The target is the bacterial UPF0102 protein A2X37_01350.

Target sequence: MTRIATGKKAEDMAAEYLQAKGMIVIERNFRAKTGEIDLIARDADEIVFVEVRARASSGYGGAAASVDASKRRKVVRAASVWLAARGWDGPCRFDVVAVQGGRLEHIPGAFEADSR

Starting nanobody, numbered sequentially along the chain: QVQLVESGGGSVQAGGSLRLSCAASGTVSSIYIFGWFRQAPGKEREGVAALIPLADLTYYADSVKGRFTVSLDNAKNTVYLQMNSLKPEDTALYYCAATSRLTARVFAPRRYDYWGQGTQVTVSA

Folding the sequences together gives this model.
């Protein structure tokens, strides 16, 4: 009997956390040819595209929040597809939720700092 | 918090080329989309090209596809518009624009928070 895979468990924890913060998870595992998005949530009138990162080691300082440029590119491409397909014309942002060593860290607006 | 300064405009005969530059300064790391717009006398401002650097995505108006190329030099924080095979109907004031918001409506001027002063491009027959 397989317990929840590390990635799936981290995604479930992230969804619970975001919901506890008052966000509405509206879609999971959105896939486009150009990339995919782990969670899509609504925070009031804002759409939030969420990348979930799962790490086995809690001693992996700082890197838990890091999303490499290739992955960021794919997530932003998928978000662009989603925005067009759903006709969303309101505000949106990108968040990272890192699950590391049983701890969860939510980093709002994570992609701005790493875009350059 | 972002300043944009265009340069590289000028006069050229049809079939010629020009490269526009847009030097960005300030909180440039917050920018999701750079856009190029143009406005001919008596006409509405229209989108020409757009770039989403994080996604390495570019967009072009149908009227310029295959002739214009938008690019970014991250080291210089400078956006370029390479304009080839220019036509008299490309004559316009060209604006660089930027927004810190991702949108599917990359050619909607109202979605852009920052604008340059424009650089004139004149293409004679």
């Amino acid at each position: 009997m397989t317990r929840i895979a590390t990635g799936k468990k981290a995604e479930d924890m992230a969804a619970e956390y975001l919901q506890a913060k008052g966000m509405i998870v509206i879609e999971r595992n959105f896939r486009a040819k150009t990339g995919e998005i782990d969670l899509i949530a609504r925070d009031a009138d804002e759409i939030v595209f969420v990348e979930v990162r799962a790490r086995a080691s809690s001693g992996y300082g700082g890197a838990a929040a890091s999303v490499d440029a290739s992955k960021r590119r794919k997530v932003v491409r998928a978000a662009s597809v989603w925005l067009a397909a759903r006709g969303w014309d309101g505000p949106c942002r990108f968040d990272v939720v890192a699950v590391q060593g049983g701890r969860l860290e939510h980093i709002p607006g994570a992609f701005e700092a790493d875009s350059r | 918090q972002v300043q944009l300064v265009e340069s590289g405009g000028g006069s050229v005969q049809a079939g010629g080329s020009l490269r526009l530059s847009c030097a960005a300064s300030g909180t440039v790391s917050s920018i999701y989309i750079f856009g190029w717009f143009r406005q001919a006398p008596g006409k509405e401002r229209e989108g020409v090209a757009a770039l989403i650097p994080l996604a390495d995505l570019t967009y072009y108006a149908d009227s310029v596809k295959g002739r214009f190329t938008v690019s970014l030099d991250n080291a210089k924080n400078t956006v370029y518009l390479q304009m080839n095979s220019l036509k008299p109907e490309d004559t316009a004031l060209y604006y660089c624009a930027a927004t810190s918001r991702l949108t599917a409506r990359v050619f909607a001027p109202r979605r852009y928070d920052y604008w340059g002063q424009g650089t004139q491009v004149t293409v004679s027959a």

Every structure described here, and every effect on binding, is predicted by computation and has not been measured.

The first variant changes alanine 104 to histidine in the nanobody's CDR3 loop, where the small alanine rests against Leu83 and Ala84 on a target helix. Computed binding goes up, and this variant becomes the current lead. The histidine keeps the helix contacts and reaches into the target loop beyond, touching Gly87 and forming a hydrogen bond with Asp89. Its ring offers both a flat face and polar nitrogens, which probably suits a spot where a nonpolar surface meets an acidic loop.

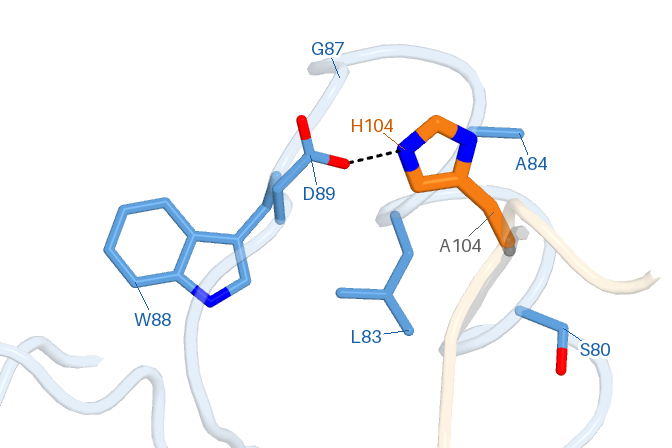
Alanine 104 to histidine near the target's Leu83, Ala84, Gly87 and Asp89, with the old side chain in gray, the new one in orange and target residues in blue. Only one of the repeated predictions is pictured each time, with dashes for its possible hydrogen bonds; the description keeps to bonds found in a majority of the models.

Next come two swaps together, aspartate 56 to serine in CDR2 and arginine 105 to valine in CDR3. Asp56 uses its backbone to hydrogen bond with the target's Arg77, while Arg105 lies against the target's Asp89 and forms a salt bridge with it. The pair ranks far worse and is dropped. Serine preserves the backbone bond, and the binder's His104 even adds a hydrogen bond to the backbone of the target's Trp88, but the short, uncharged valine only grazes Asp89. The missing salt bridge is the likelier cause, although neither swap is tested alone.

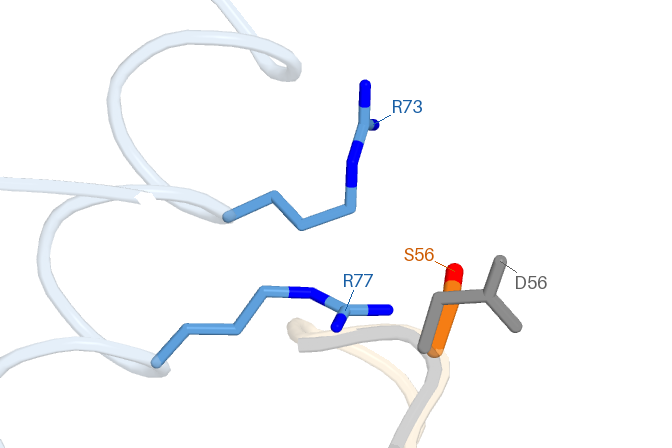
Aspartate 56 to serine, shown with the target's Arg73 and Arg77.

Another CDR3 residue also engages the target's Asp89, lying against it, pairing with its charge and hydrogen bonding to its backbone. The swap here is arginine 111 to phenylalanine. The result is a better predicted binder, which takes over as the current lead. Phenylalanine still leans on Asp89 but can make neither polar interaction, and the binder's Tyr32 loses its contact with the target's Ala113. The contacts do not explain the gain. One possibility is that Arg105 already supplies the charge that Asp89 needs, leaving this position free for a less flexible side chain.

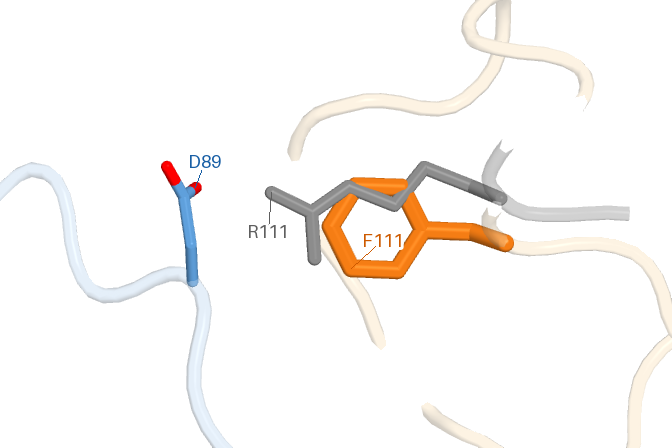
Arginine 111 to phenylalanine beside the target's Asp89.

The following variant combines serine 29 to lysine in CDR1 with leucine 57 to histidine in CDR2. Ser29 sits against Arg116 at the end of the target chain, and Leu57 against the target's Arg77. Predicted affinity is lower, so the lead stands. The lysine merely brushes Asp114 and Ser115, and the histidine finds no lasting partner on the target. Lysine may be unwelcome near a positively charged arginine, and histidine may be less suited than leucine to lying along an arginine's hydrocarbon stem. Either could account for the decline.

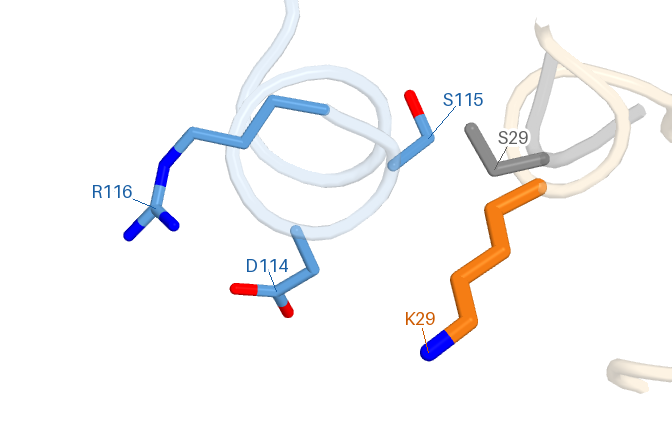
Serine 29 to lysine, with the target's Asp114, Ser115 and Arg116.

Serine 100 to tyrosine puts a large ring at a CDR3 position that has no consistent contact with the target. The variant ranks about level with the current lead and is not kept. Tyrosine makes no consistent contact either, so the added bulk appears to be tolerated without being used.

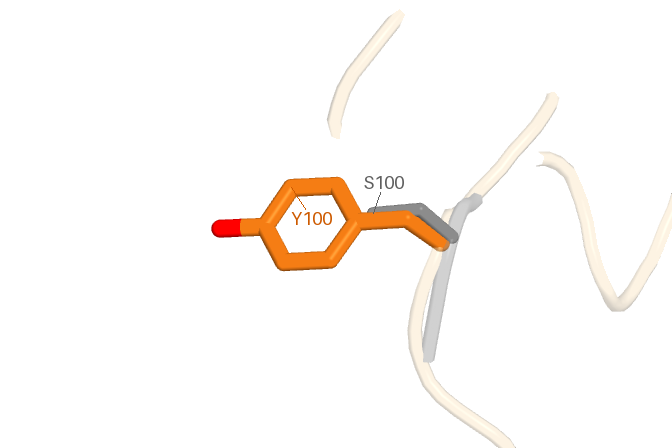
Serine 100 to tyrosine, with no target residue near enough to be drawn.

Tyrosine 32 to phenylalanine in CDR1 is then paired with threonine 99 to valine in CDR3. Tyr32 rests on Phe94 in a target strand, whereas Thr99 does not engage the target. The modelled interface improves, and both swaps join His104 and Phe111 in the current lead. Phe32 touches the target's Val76 as well as Phe94, and Val99 remains out of contact. Elsewhere, the binder's Leu102 picks up the target's Ala79, and His104 gains a hydrogen bond to the backbone of Trp88.

Each swap removes a hydroxyl group while largely preserving shape. That may let the ring at position 32 settle more fully into a hydrophobic patch, and the valine could help by supporting CDR3 from within. Since they arrive together, the credit cannot be divided.

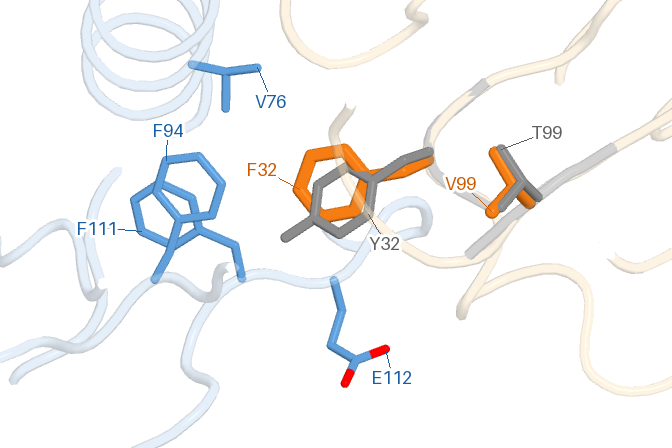
Tyrosine 32 to phenylalanine and threonine 99 to valine, with the target's Val76, Phe94, Phe111 and Glu112.

In CDR3, Arg101 donates a hydrogen bond to the backbone of the target's Gly90. Changing arginine 101 to lysine keeps the positive charge on a differently shaped side chain. This is a poorer predicted binder, and the arginine stays. Lysine loses the bond and only skims the target's Pro91 and Cys92, while His104 gives up its bond to Trp88. Charge alone is apparently not enough here, perhaps because arginine's longer reach and broad, flat tip are needed to meet the target backbone.

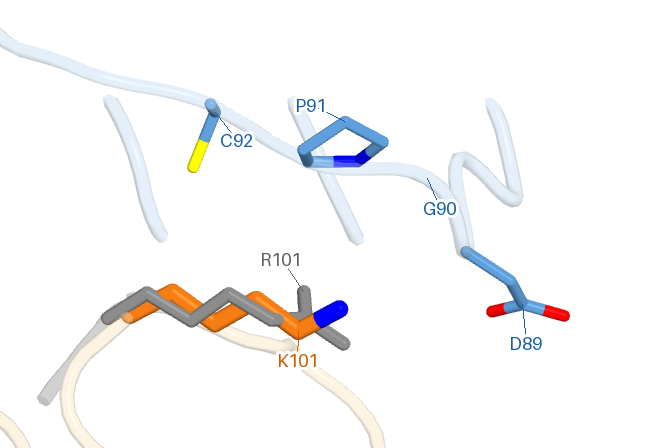
Arginine 101 to lysine, alongside the target's Asp89, Gly90, Pro91 and Cys92.

Serine 29 to threonine revisits CDR1, where in the current lead the serine's backbone is hydrogen bonded to the backbone of the target's Ala113. Computed binding is essentially unchanged, as is the lead. Threonine makes the same bond, which is reasonable for an interaction that does not involve the side chain. Its extra methyl group seems to add nothing.

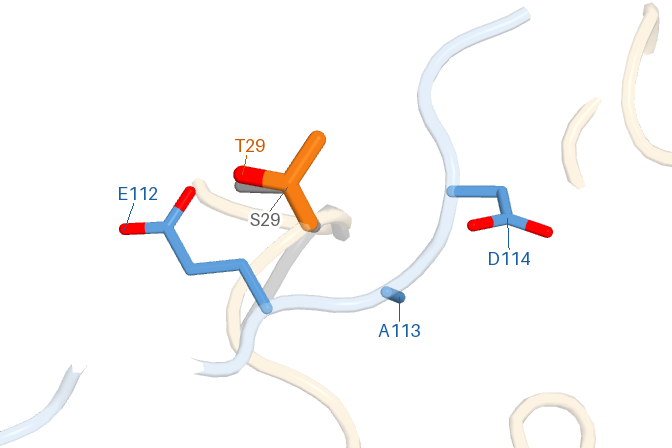
Serine 29 to threonine next to the target's Glu112, Ala113 and Asp114.

Valine 28 to isoleucine is now tried together with arginine 101 to lysine. Val28, in CDR1, has only a glancing contact with the target's Ala113, and Arg101 holds its bond to the Gly90 backbone. The combination ranks worse and is set aside. Isoleucine makes no stable contact, and lysine again loses the hydrogen bond, just brushing Pro91. Because the lysine swap is unfavorable on its own, it could well account for this result too.

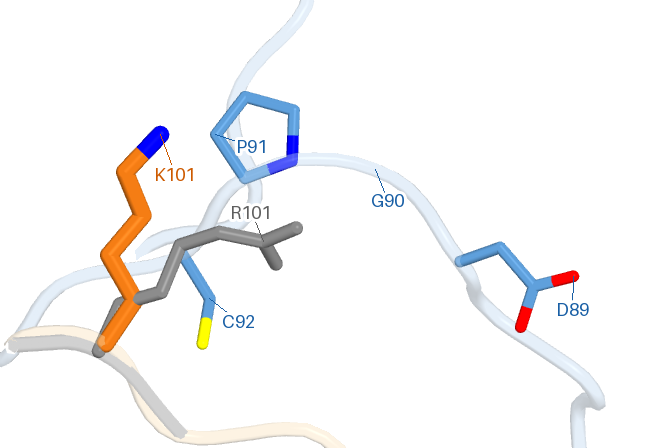
Arginine 101 to lysine in the two-swap variant, with the target's Asp89, Gly90, Pro91 and Cys92.

Histidine 104 to lysine replaces a CDR3 residue that by now rests on the target's Leu83 and Ala84 and hydrogen bonds with both Asp89 and the Trp88 backbone. Predicted affinity is much lower, so histidine is retained. Lysine does form a salt bridge with Asp89 and touches Gly87, but it leaves the helix and loses the bond to Trp88. The binder's Phe32 also slips off the target's Val76. Both alanine and histidine sit against Leu83 and Ala84, which suggests that a new charge pair is a poor trade for that close fit.

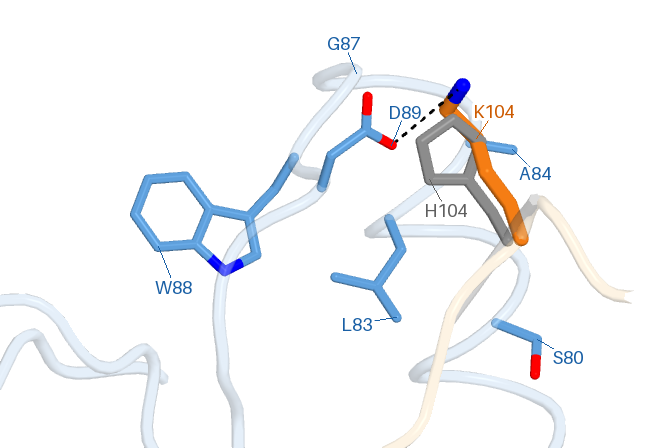
Histidine 104 to lysine among the target's Leu83, Ala84, Gly87, Trp88 and Asp89.

Back in CDR2, aspartate 56 to glutamate lengthens an acidic residue whose backbone bonds to the target's Arg77. The ranking hardly moves, and the swap is not adopted. Glutamate keeps the backbone bond and also reaches the target's Arg73, lying against it and forming a salt bridge. That looks like a gain, but pairing two flexible, charged side chains costs them freedom and contact with water, which may cancel the benefit.

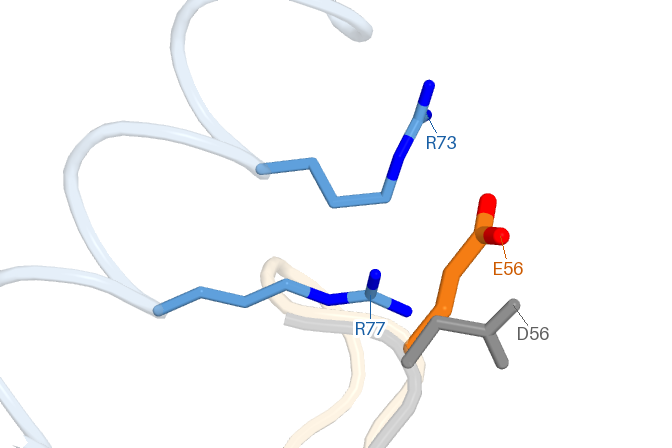
Aspartate 56 to glutamate, with the target's Arg73 and Arg77.

The next variant makes the swaps phenylalanine 32 to valine and leucine 102 to methionine. These residues share a hydrophobic patch on the target: Phe32 touches Val76 and Phe94, and Leu102, in CDR3, touches both of those along with Ala79 and Leu83. The modelled interface deteriorates, and neither swap is carried forward. Valine falls out of contact with the target. Methionine keeps Val76 and Leu83 but exchanges Ala79 and Phe94 for Ser80 and Cys92, and the binder's Tyr59 gains a hydrogen bond to Ser80. Neither new side chain covers Phe94, a plausible reason for the decline, though their separate effects are unknown.

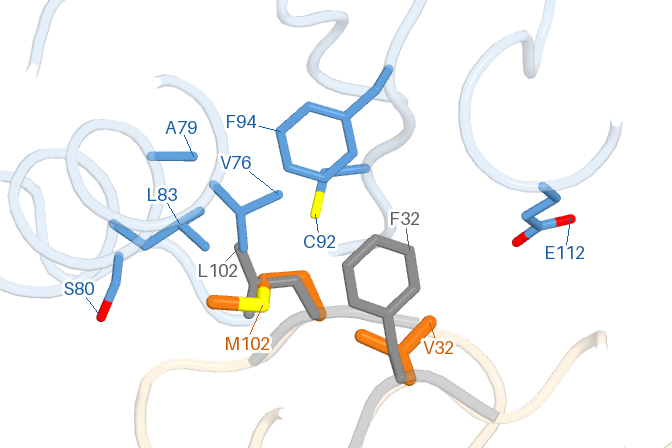
Leucine 102 to methionine and phenylalanine 32 to valine, with target residues including Val76, Ala79, Leu83, Cys92 and Phe94.

Serine 30 to asparagine alters a CDR1 residue that only just reaches the target's Glu112. Predicted affinity stays about where it was, and so does the lead. Asparagine makes faint contact with Glu112 and Ala113, probably too little for the choice between these small polar residues to matter.

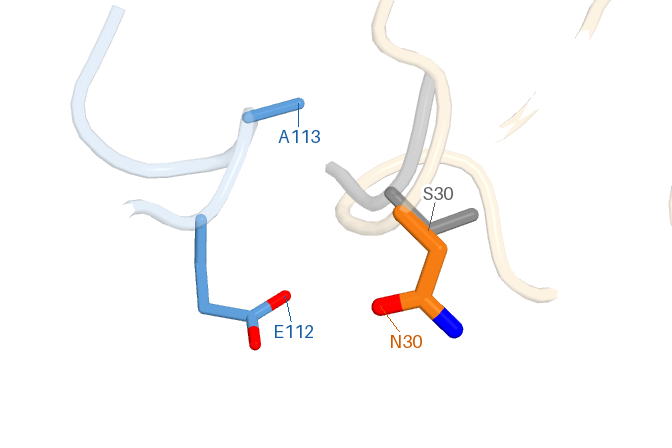
Serine 30 to asparagine near the target's Glu112 and Ala113.

Valine 28 to isoleucine returns, this time alone, at the CDR1 position that grazes the target's Ala113. It is neither a better nor a poorer predicted binder, and valine stays. Isoleucine again has no lasting contact, so the light touch on Ala113 seems dispensable. This supports the reading that the lysine at position 101 was responsible when the two swaps were combined.

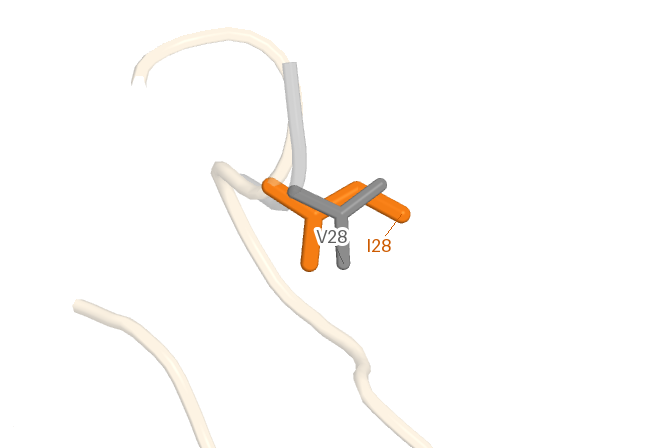
Valine 28 to isoleucine, with no target residue close enough to show.

Leucine 102 to phenylalanine enlarges the CDR3 side chain that nestles among the target's Val76, Ala79, Leu83 and Phe94. Computed binding holds roughly steady, and the lead keeps its leucine. The ring retains Val76, Leu83 and Phe94 and trades Ala79 for Cys92, but other contacts shift. The binder's Phe32 leaves Val76, and Ala55 and Asp56 lose their backbone bonds to Arg77. In exchange, Leu54 forms a backbone bond to the target's Arg72, and Leu57 meets Arg73 and Val76. The patch seems able to take a larger hydrophobic residue through a rearrangement whose gains and losses balance.

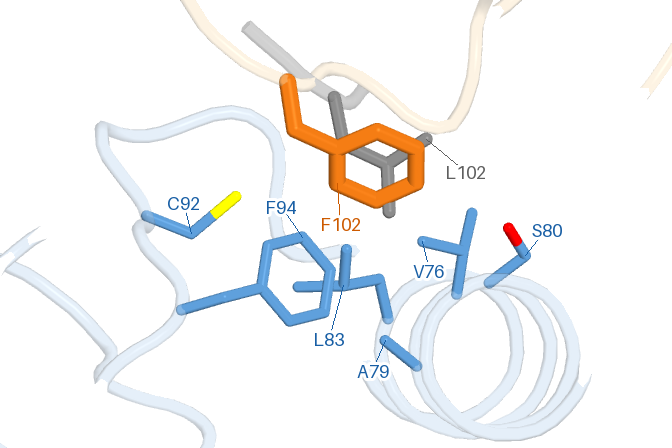
Leucine 102 to phenylalanine, surrounded by the target's Val76, Ala79, Leu83, Cys92 and Phe94.

With phenylalanine 32 to asparagine, a single swap replaces the CDR1 ring that lies against the target's Val76 and Phe94. Computed binding goes down sharply, and the variant is discarded. Asparagine is shorter and polar, and it holds on to neither residue. Tyrosine and phenylalanine both reach Phe94 while valine and asparagine do not, so this position appears to need the size and nonpolar face of an aromatic ring.

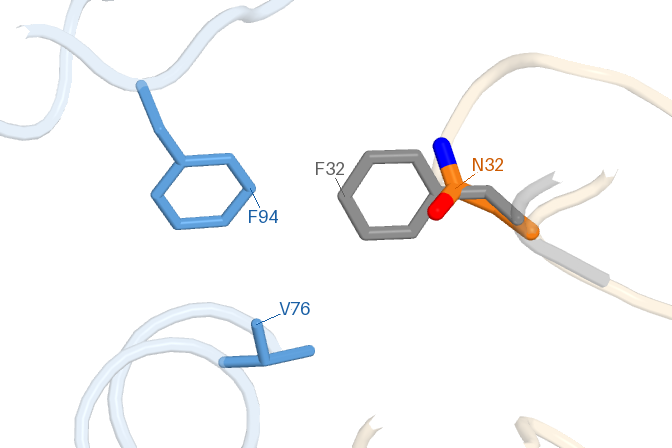
Phenylalanine 32 to asparagine, with the target's Val76 and Phe94.

Another pairing brings isoleucine 52 to arginine in CDR2 and phenylalanine 111 to leucine in CDR3. Ile52 lightly touches Val76 and Ser80 on the target helix, and the binder's Phe111 leans on the target's Asp89. This variant ranks far worse, leaving the lead in place. The prediction does not settle on a reliable binding arrangement, so no new contacts can be read from it. A long, charged arginine might crowd the edge of the hydrophobic patch, but that is a guess, and the loss of the ring at position 111 could also contribute.

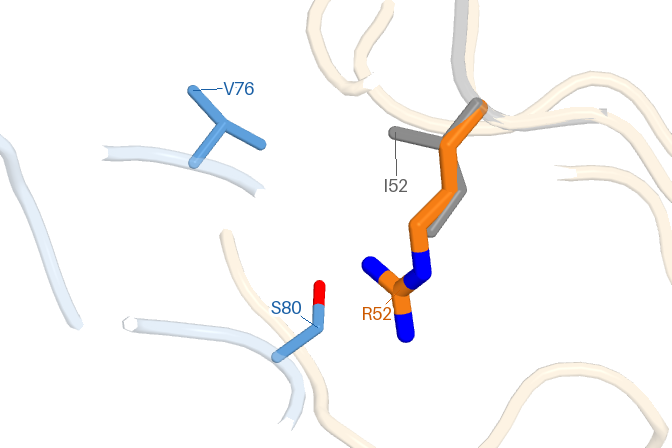
Isoleucine 52 to arginine near the target's Val76 and Ser80, with the variant laid onto the current lead's pose.

Alanine 55 to asparagine changes a small CDR2 residue that tucks against the target's Val76 and bonds through its backbone to Arg77. The modelled interface deteriorates markedly, and alanine is kept. Asparagine loses both interactions and lies against Arg73 instead. The binder's Asp56 also loses its bond to Arg77 and Phe32 comes off Val76, while new links from Phe32 to Ala113 and from the Leu54 backbone to Arg73 fail to compensate. The likely explanation is that a larger, polar side chain cannot sit so close to the helix and displaces the loop.

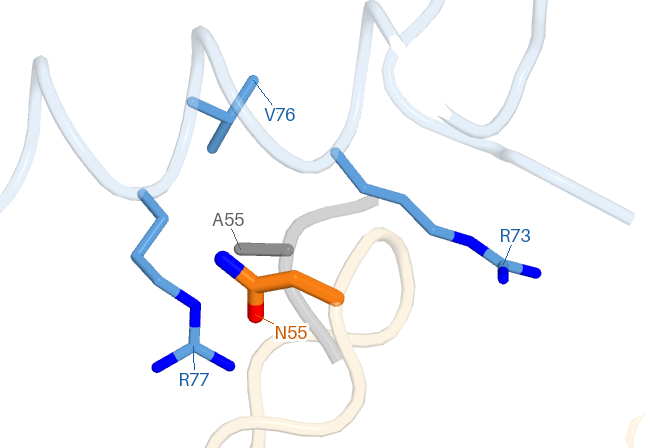
Alanine 55 to asparagine, with the target's Arg73, Val76 and Arg77.

The best design overall carries alanine 104 to histidine, arginine 111 to phenylalanine, tyrosine 32 to phenylalanine and threonine 99 to valine. It ranks far better than the starting nanobody, and its interface is predicted with confidence.

Final sequence: QVQLVESGGGSVQAGGSLRLSCAASGTVSSIFIFGWFRQAPGKEREGVAALIPLADLTYYADSVKGRFTVSLDNAKNTVYLQMNSLKPEDTALYYCAAVSRLTHRVFAPRFYDYWGQGTQVTVSA

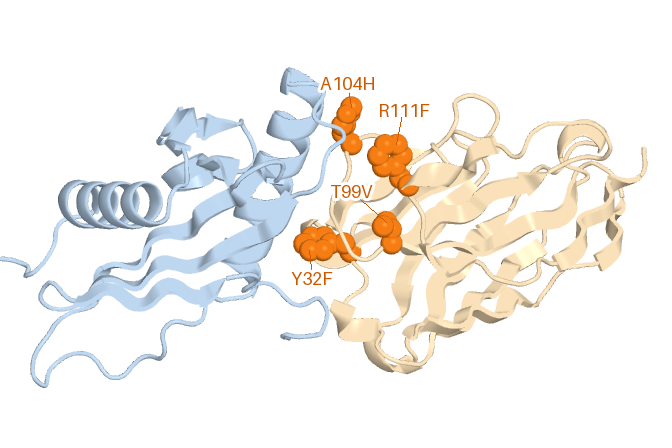
The whole final complex, with the target in pale blue, the binder in pale orange and the side chains that differ from the start as orange spheres.

For this target, the predictions favor covering the hydrophobic patch of Val76, Ala79, Leu83 and Phe94 with an aromatic ring at binder position 32 and a leucine or phenylalanine at 102. Along the helix, they favor a small alanine at 55, with the CDR2 backbone close to the target's Arg77. At the target loop from Trp88 to Gly90, they favor histidine at 104, which also rests on the helix, arginine at 101 for the backbone hydrogen bond, and phenylalanine over arginine at 111. Arg105 is probably worth keeping as the charged partner of Asp89. The conservative swaps at 28, 29, 30 and 56 make little difference, and neither does tyrosine at 100.

The changes to avoid, as far as the predictions go, are a small or polar replacement for the ring at 32, asparagine at 55, and lysine at 101 or 104. A new salt bridge is not enough reason to keep a swap, since neither the one from position 56 nor the one from 104 raises predicted affinity. Close nonpolar fit and well-placed hydrogen bonds appear to matter more.